User: The target is a putative enzyme of the cupin superfamily from an unclassified Shinella.

Target sequence: MSKSSFHRLHQHGDIVKGMQDIGLSFPDLVLEGNPQEKAHIFYDRPLSQATIGIWESESGTLRFDPYPFDELCIIVEGEVSLVDESGQQDAFKAGDLFIIEKQFRGLWVMPRRLRKFFVELKTA

Starting minibinder sequence: EESAEALFRRLLRLAWRIMRQYGSPEAREMWQRLVNGDPSEEELRELMRVLEELYRRVVREAQ

Predicted starting complex, target first:
Amino acid sequence: MSKSSFHRLHQHGDIVKGMQDIGLSFPDLVLEGNPQEKAHIFYDRPLSQATIGIWESESGTLRFDPYPFDELCIIVEGEVSLVDESGQQDAFKAGDLFIIEKQFRGLWVMPRRLRKFFVELKTA
Amino acid sequence: EESAEALFRRLLRLAWRIMRQYGSPEAREMWQRLVNGDPSEEELRELMRVLEELYRRVVREAQ
């Protein structure tokens, strides 16, 4: 339970407990690899419109059809390539920020371990 | 018999999956109770039953 009005975020999760082993968020969407995930949520109040956390995955490839949320991604380690259905693609590495919108359909490719902060926007 | 630690991890993984796949407010609440609430083994067993029912419901409603 937070007692402060400001909070430092740590890229490896809670400073005591680290990140939780969450397995696979989308097991049926994995095309390649075994992209086991870890995560920690720093901020998620009942009335807030956003969830803020840190997420880490081993290498792998998923195909989303579609992605379920609008999400700001802030890459701190590794890289990810997105390839949409039209063949448009881009890659993001440590220090990059990008938004993935719900309704994205395509590939999420992680050639090595990826760690990112995220801001997931809640929708009704 | 599954240990309390193994049960806790299985609950966390299921709650996360429901949150990410379905956007469930109930699963987000369960996540908070698991991570921040330091639940007893007895509470974990009750939460597993509740979360499994929630999962079946959200899957059914999405179809």
């Amino acid at each position: 339970m937070s007692k402060s009005s400001f909070h430092r975020l740590h890229q490896h999760g809670d400073i005591v407990k680290g990140m939780q082993d969450i397995g696979l968020s989308f097991p049926d969407l994995v095309l390649e690899g075994n992209p086991q995930e870890k995560a920690h949520i720093f901020y998620d109040r009942p009335l807030s419109q956003a969830t803020i956390g840190i997420w880490e995955s081993e290498s792998g490839t998923l195909r989303f059809d579609p992605y379920p949320f609008d999400e700001l991604c802030i890459i701190v380690e590794g890289e990810v390539s997105l390839v949409d259905e039209s063949g448009q693609q881009d890659a993001f590495k440590a220090g990059d920020l990008f938004i993935i919108e719900k309704q994205f359909r395509g590939l999420w490719v992680m050639p090595r371990r990826l760690r990112k902060f995220f801001v997931e926007l809640k929708t009704a | 018999e599954e240990s309390a630690e193994a049960l806790f991890r299985r609950l966390l993984r299921l709650a996360w999956r429901i949150m990410r796949q379905y956007g469930s407010p109930e699963a987000r609440e369960m996540w908070q109770r698991l991570v921040n609430g330091d639940p007893s083994e007895e509470e974990l067993r009750e939460l597993m039953r509740v979360l499994e029912e929630l999962y079946r419901r959200v899957v059914r409603e999405a179809q």

Reply: All the structures and binding outcomes discussed here are computed predictions, not measurements.

User: What does R13E do in the binder's first helix?

Reply: The modelled interaction gets weaker. R13 forms a salt bridge with the target's D21 and lies against its I22 and G23. Glutamate would put a negative charge beside D21, a plausible cost, but the variant has no reliable placement from which to read new contacts. The starting design remains the parent sequence.

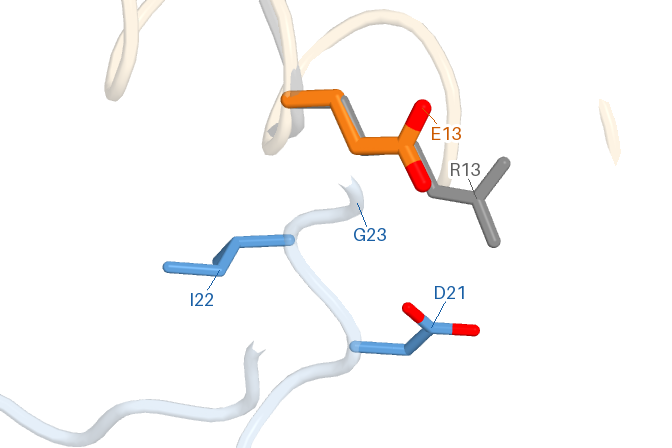
R13E is laid onto the earlier pose near target D21, I22 and G23, with the old side chain gray, the new one orange and target residues blue. Only one of the repeated predictions is pictured each time, with dashes for its possible hydrogen bonds; the description keeps to bonds found in a majority of the models.

User: And R13G, which removes the side chain?

Reply: This also weakens the modelled interaction, and no dependable pose emerges. Glycine cannot make the salt bridge to target D21, which this parent sequence may rely on. The change is dropped.

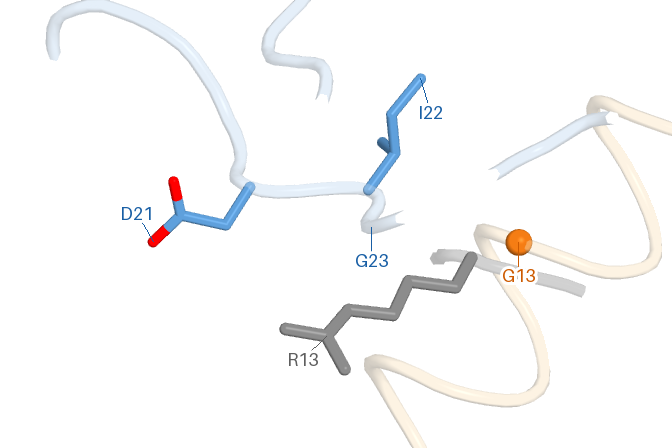
R13G is shown with target D21, I22 and G23.

User: What about R20A+R28F, in the first and second helices?

Reply: The modelled interaction is weaker, with the binder's position uncertain. Binder R20 hydrogen-bonds to target Y67, touches F69 and forms salt bridges with E71 and E120. Binder R28 also pairs with E120, though it sits near the target's positive K122. Neither replacement can pair with an acid, but their effects cannot be separated, and neither is kept.

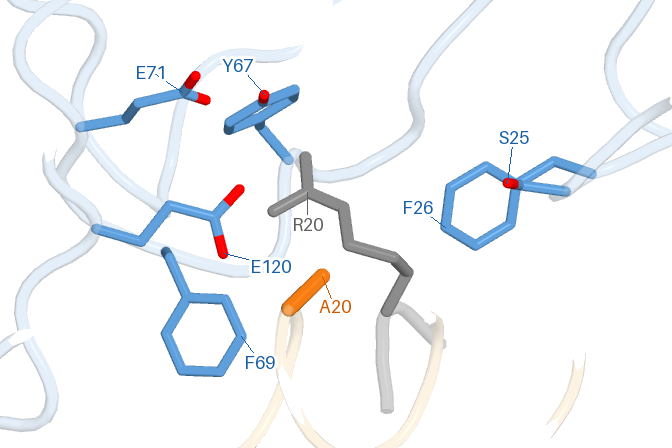
R20A is shown with target S25, F26, Y67, F69, E71 and E120.

User: How does F8R+W16F fare, both in the first helix?

Reply: The modelled interaction gets stronger. F8 only grazes target Q20, whereas R8 hydrogen-bonds to it. W16 lies against the target's I22, A39, I41 and F118 and hydrogen-bonds to S25. F16 gives up S25, keeps those hydrophobic neighbours and adds W55, so the smaller ring may suit this nonpolar patch.

The pose also shifts. Binder R13 now hydrogen-bonds to the backbone of target I22 and no longer pairs with D21. Binder R9 reaches I22, and the backbone of binder M19 bonds to target T51. Meanwhile, binder R17, R20 and Q21 lose contacts with target P27, Y67 and S25, respectively. Neither change can be credited alone, and both enter the parent sequence.

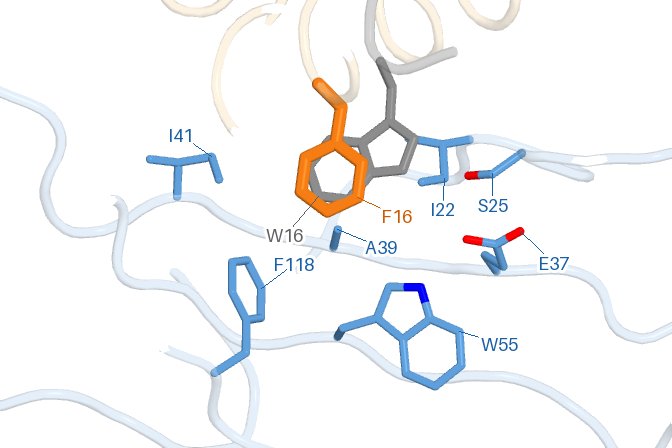
W16F is shown with target I22, S25, E37, A39, I41, W55 and F118.

User: What happens with R13V+W31L?

Reply: The modelled interaction becomes much weaker, and the binder has no trustworthy placement. Besides R13's bond to target I22, this disturbs W31 in the second helix, which rests against the target's Q20, A39, H40 and I41. Leucine offers less surface than tryptophan, and branched valine may fit poorly near the target backbone. Either could matter, and both are discarded.

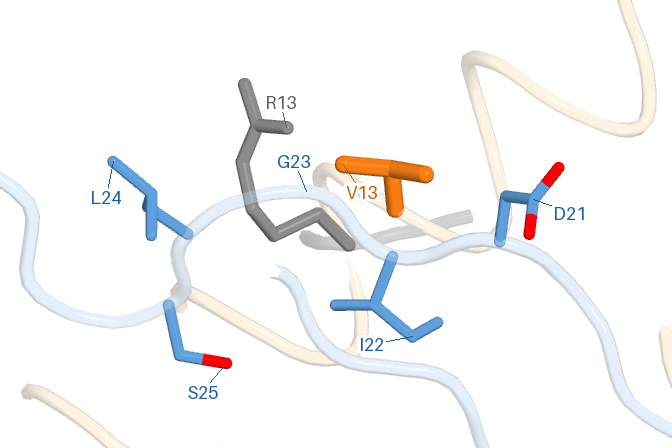
R13V is shown with target D21, I22, G23, L24 and S25.

User: And R13K+V35P?

Reply: Again the modelled interaction is far weaker, with no reliable pose. Lysine keeps the charge of R13 but has a different hydrogen-bonding tip. V35 touches the target's K17 and Q20 from the second helix, and proline, lacking a backbone NH, could distort that helix. The loss cannot be assigned to either change, and the parent sequence stays.

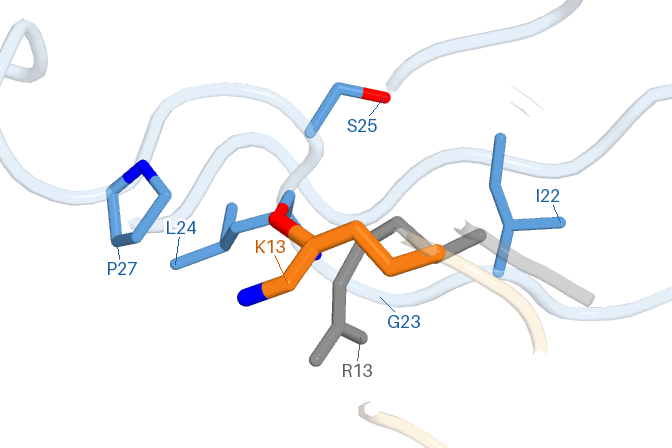
R13K is shown with target I22, G23, L24, S25 and P27.

User: What does R9H+W31V give?

Reply: A weaker modelled interaction, without a dependable pose. R9, in the first helix, lies along target D21 and I22, and histidine is shorter and mostly uncharged. Valine would cover much less of the surface around target I41 than W31 does. Both variants that shrink W31 lose ground, hinting that its large ring is useful, though each carries another change. This pair is set aside.

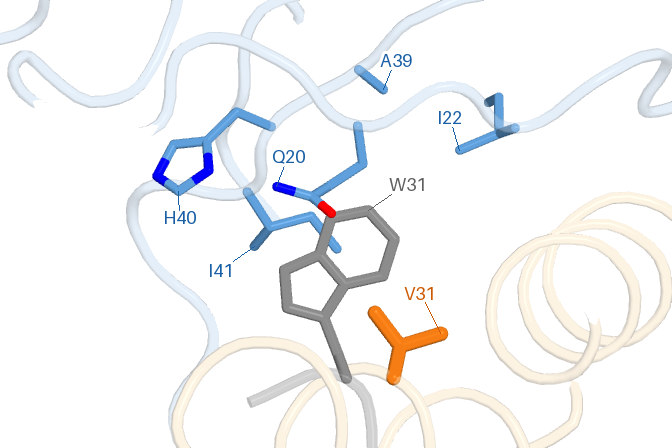
W31V is shown with target Q20, I22, A39, H40 and I41.

User: What does R13G do in the current parent sequence?

Reply: The modelled interaction gets much stronger. Where R13 touches target I22 and bonds to its backbone, G13 makes a backbone-to-backbone hydrogen bond with it. Binder L12 also gains contact with I22, while binder R17 reaches target S25 and forms a salt bridge with D28. The binder gives up M19's bond to target T51, W31's contact with A39 and V35's with K17.

Having no side chain probably lets the helix lie close against this target strand. The same change weakens the modelled interaction in the starting design, so its value depends on F8R+W16F, perhaps because R13 has no D21 salt bridge to lose in the shifted pose. G13 joins the parent sequence.

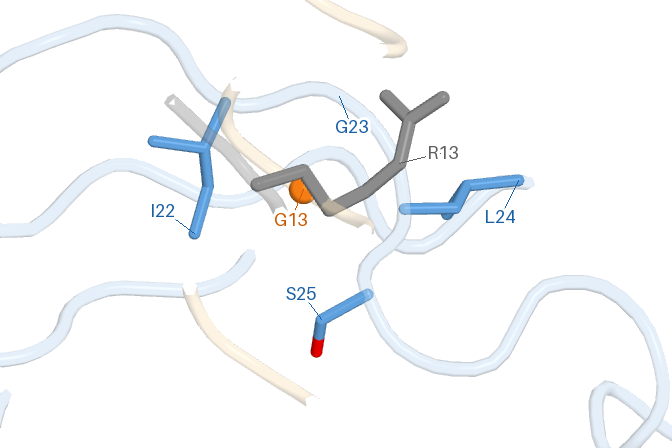
R13G is shown with target I22, G23, L24 and S25.

User: Does S40N matter?

Reply: The modelled interaction is essentially unchanged. This position is in a binder loop, and neither serine nor asparagine makes lasting contact with the target. The parent sequence keeps S40.

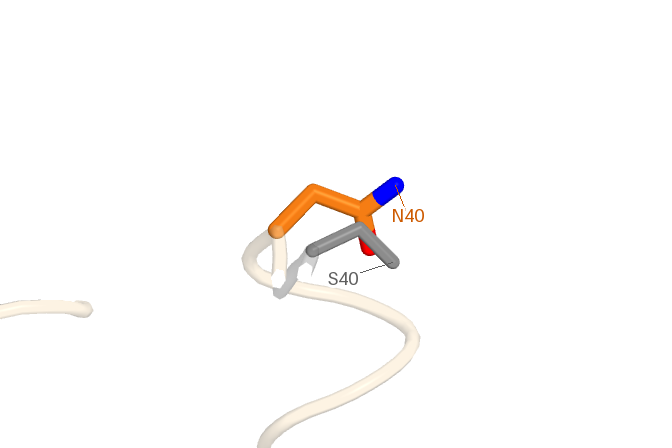
S40N is shown, with no target residue near enough to draw.

User: How about R9K+R20M?

Reply: Together they strengthen the modelled interaction. R9 touches only target D21 in the parent sequence, whereas K9 lies along D21, I22 and G23. Binder R20 contacts target F69 and F118 and pairs with E71 and E120, but sits near the positive K116. M20 loses the salt bridges and that like-charge encounter, stays against F69, F118 and E120, and adds T51. Binder Q21 loses contact with F69.

A flexible, neutral side chain may suit these aromatic neighbours, although K9 could account for the gain too. Both are carried forward.

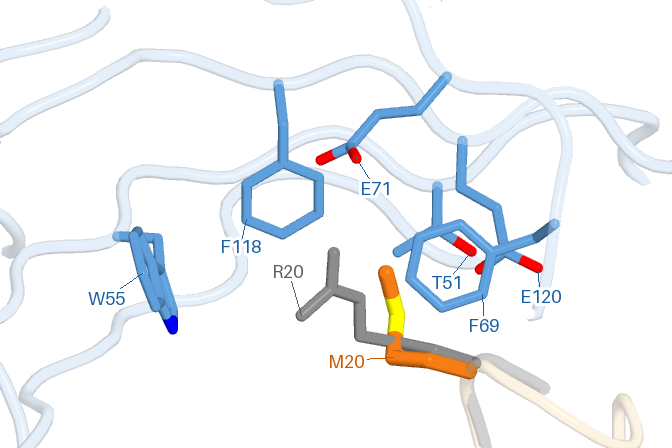
R20M is shown with target T51, W55, F69, E71, F118 and E120.

User: What about N36D in the second helix?

Reply: It leaves the modelled interaction about the same. N36 only brushes target K17, and so does aspartate despite its opposite charge to lysine. The change is not adopted.

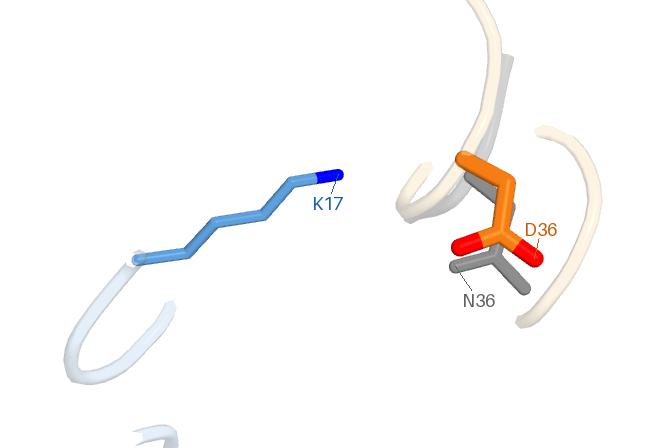
N36D is shown with target K17.

User: And L7I in the first helix?

Reply: There is no appreciable shift in the modelled interaction. Leucine and isoleucine are similarly hydrophobic, and neither engages the target consistently here. L7 stays.

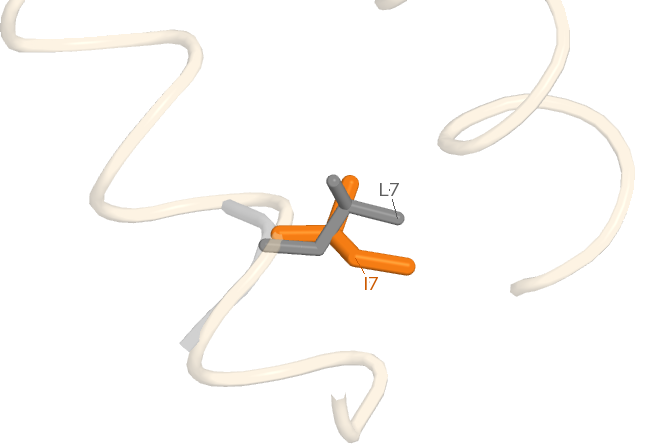
L7I is shown, with no target residue close enough to include.

User: What comes of N36D+M48E?

Reply: The modelled interaction holds about level. This time D36 does form a salt bridge with target K17, while position 48, in the third helix, makes no persistent target contact as methionine or glutamate. A salt bridge at the edge of an interface may add little because water competes for both charges. Neither change is retained.

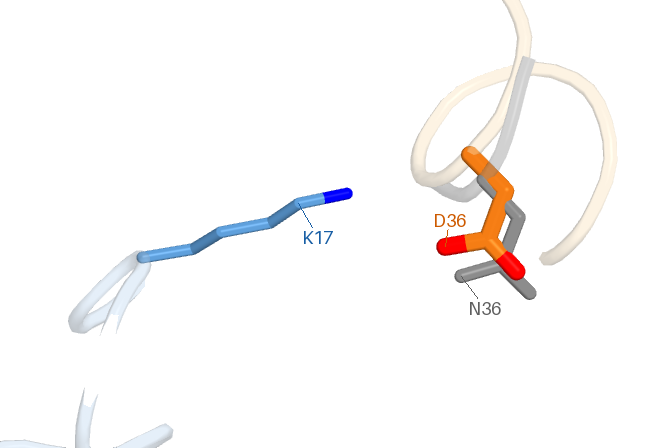
N36D is shown beside target K17.

User: How does R17T+M20F do, in the first helix?

Reply: The modelled interaction weakens sharply. Binder R17 lies against target S25 and F26 and pairs with D28, whereas T17 only hydrogen-bonds to the S25 backbone. F20 keeps target T51 and E120 and gains I41, but loses M20's contacts with F69 and F118.

Binder F16 also loses target I41 and F118, and binder M19 loses I41. New contacts from F16 to target S25 and from binder Q21 to F26 apparently do not compensate. The rigid ring may displace its neighbours from the hydrophobic patch, or the lost salt bridge may be the main cost. The parent sequence stands.

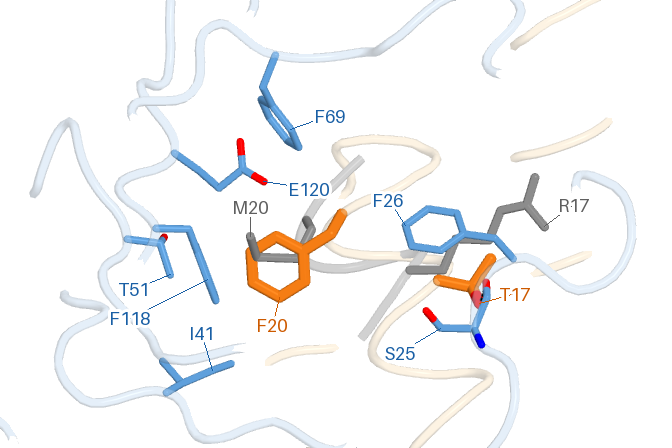
R17T+M20F is shown with target S25, F26, I41, T51, F69, F118 and E120.

User: What is the effect of A4V?

Reply: The modelled interaction hardly moves. Near the start of the first helix, neither alanine nor the larger valine has a sustained target contact. A4 remains.

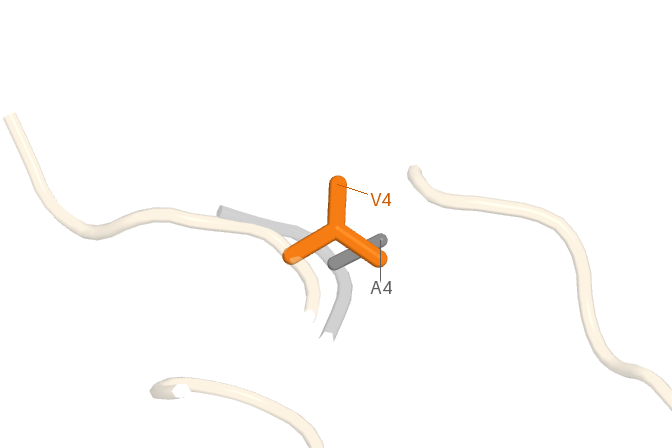
A4V is shown, with no target residue within drawing range.

User: And G13A+F16S?

Reply: A far weaker modelled interaction results, with no reliable placement. Alanine adds a methyl group where G13 bonds to the backbone of target I22. Serine replaces the ring that meets the target's I22, A39, I41, W55 and F118 with a small polar group. Crowding and lost hydrophobic contact are both plausible causes, and both changes are left out.

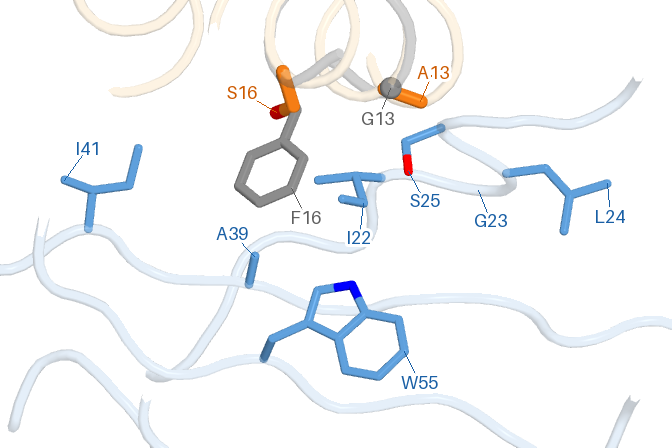
G13A+F16S is laid onto the earlier pose with target I22, G23, L24, S25, A39, I41 and W55.

User: What happens with R8E+M20K?

Reply: The modelled interaction gets much weaker. R8's hydrogen bond to target Q20 disappears, and E8 finds no regular partner. K20 keeps M20's contacts with target F69, F118 and E120 but loses T51. Like arginine there, it pairs with E71 and E120 while sitting near K116. Binder K9 loses target I22, while binder Q21 gains F69 and W31 gains Q20.

The added salt bridges do not rescue the variant, which fits a preference for methionine at position 20, though R8E may be responsible. Neither change is kept.

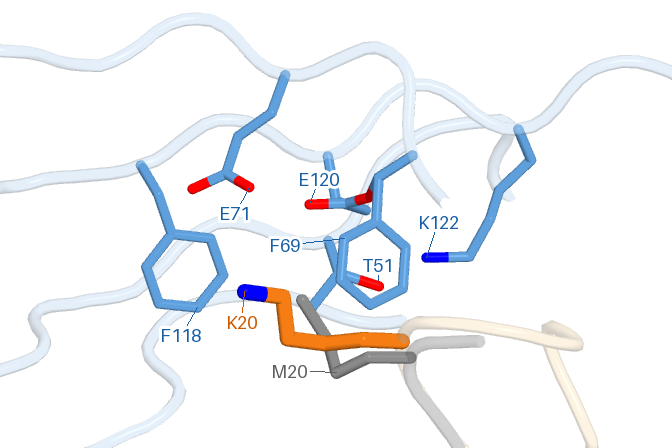
M20K is shown with target T51, F69, E71, F118, E120 and K122.

User: What about G13Y?

Reply: The modelled interaction is greatly weakened, and no dependable pose is found. Tyrosine's bulky ring probably blocks the close approach that lets G13 bond to the backbone of target I22. The parent sequence keeps glycine.

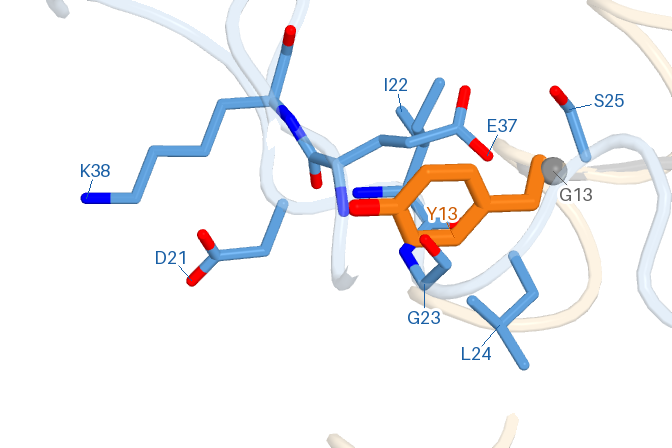
G13Y is laid onto the earlier pose with target D21, I22, G23, L24, S25, E37 and K38.

User: Which design is best overall, and what does this target want?

Reply: The best carries F8R+R9K+R13G+W16F+R20M. Its modelled interaction is much stronger than the starting design's, and its interface is predicted with confidence.

Final sequence: EESAEALRKRLLGLAFRIMMQYGSPEAREMWQRLVNGDPSEEELRELMRVLEELYRRVVREAQ

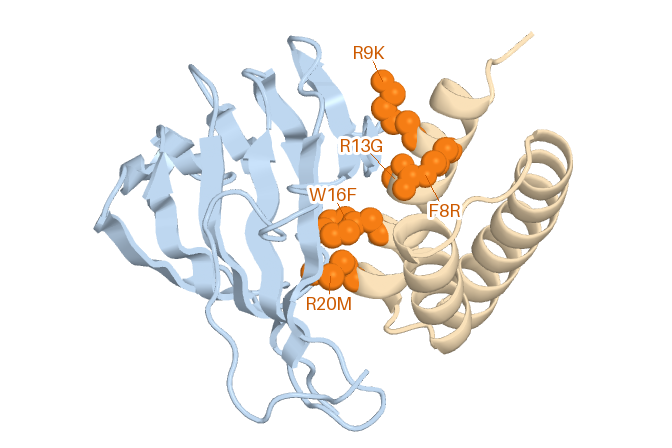
The final complex has the target in pale blue, the binder in pale orange and side chains that differ from the start as orange spheres.

The predictions favor a first helix lying close to the target strand around I22, with glycine at binder position 13 making a backbone hydrogen bond. This is the clearest single-change result, but it appears only with R8 and F16 in place.

They also favor hydrophobic side chains around that contact. Binder F16 meets the target's I22, A39, I41, W55 and F118, while flexible, neutral M20 reaches T51, F69 and F118. Binder L12, M19 and the large W31 add cover over target I22 and I41. Long, positive side chains line the edges: binder R8 bonds to target Q20, K9 lies along D21 to G23, R17 pairs with D28, and R28 with D44. Support for these choices comes from paired changes or contacts alone, so it is less certain.

In this pose, the predictions argue against bulk at binder position 13. More tentatively, they disfavor shrinking F16, R17 or W31, a positive charge or rigid ring at 20, an acid at 8 and proline at 35. The changes tried at binder positions 4, 7, 36, 40 and 48 make little predicted difference.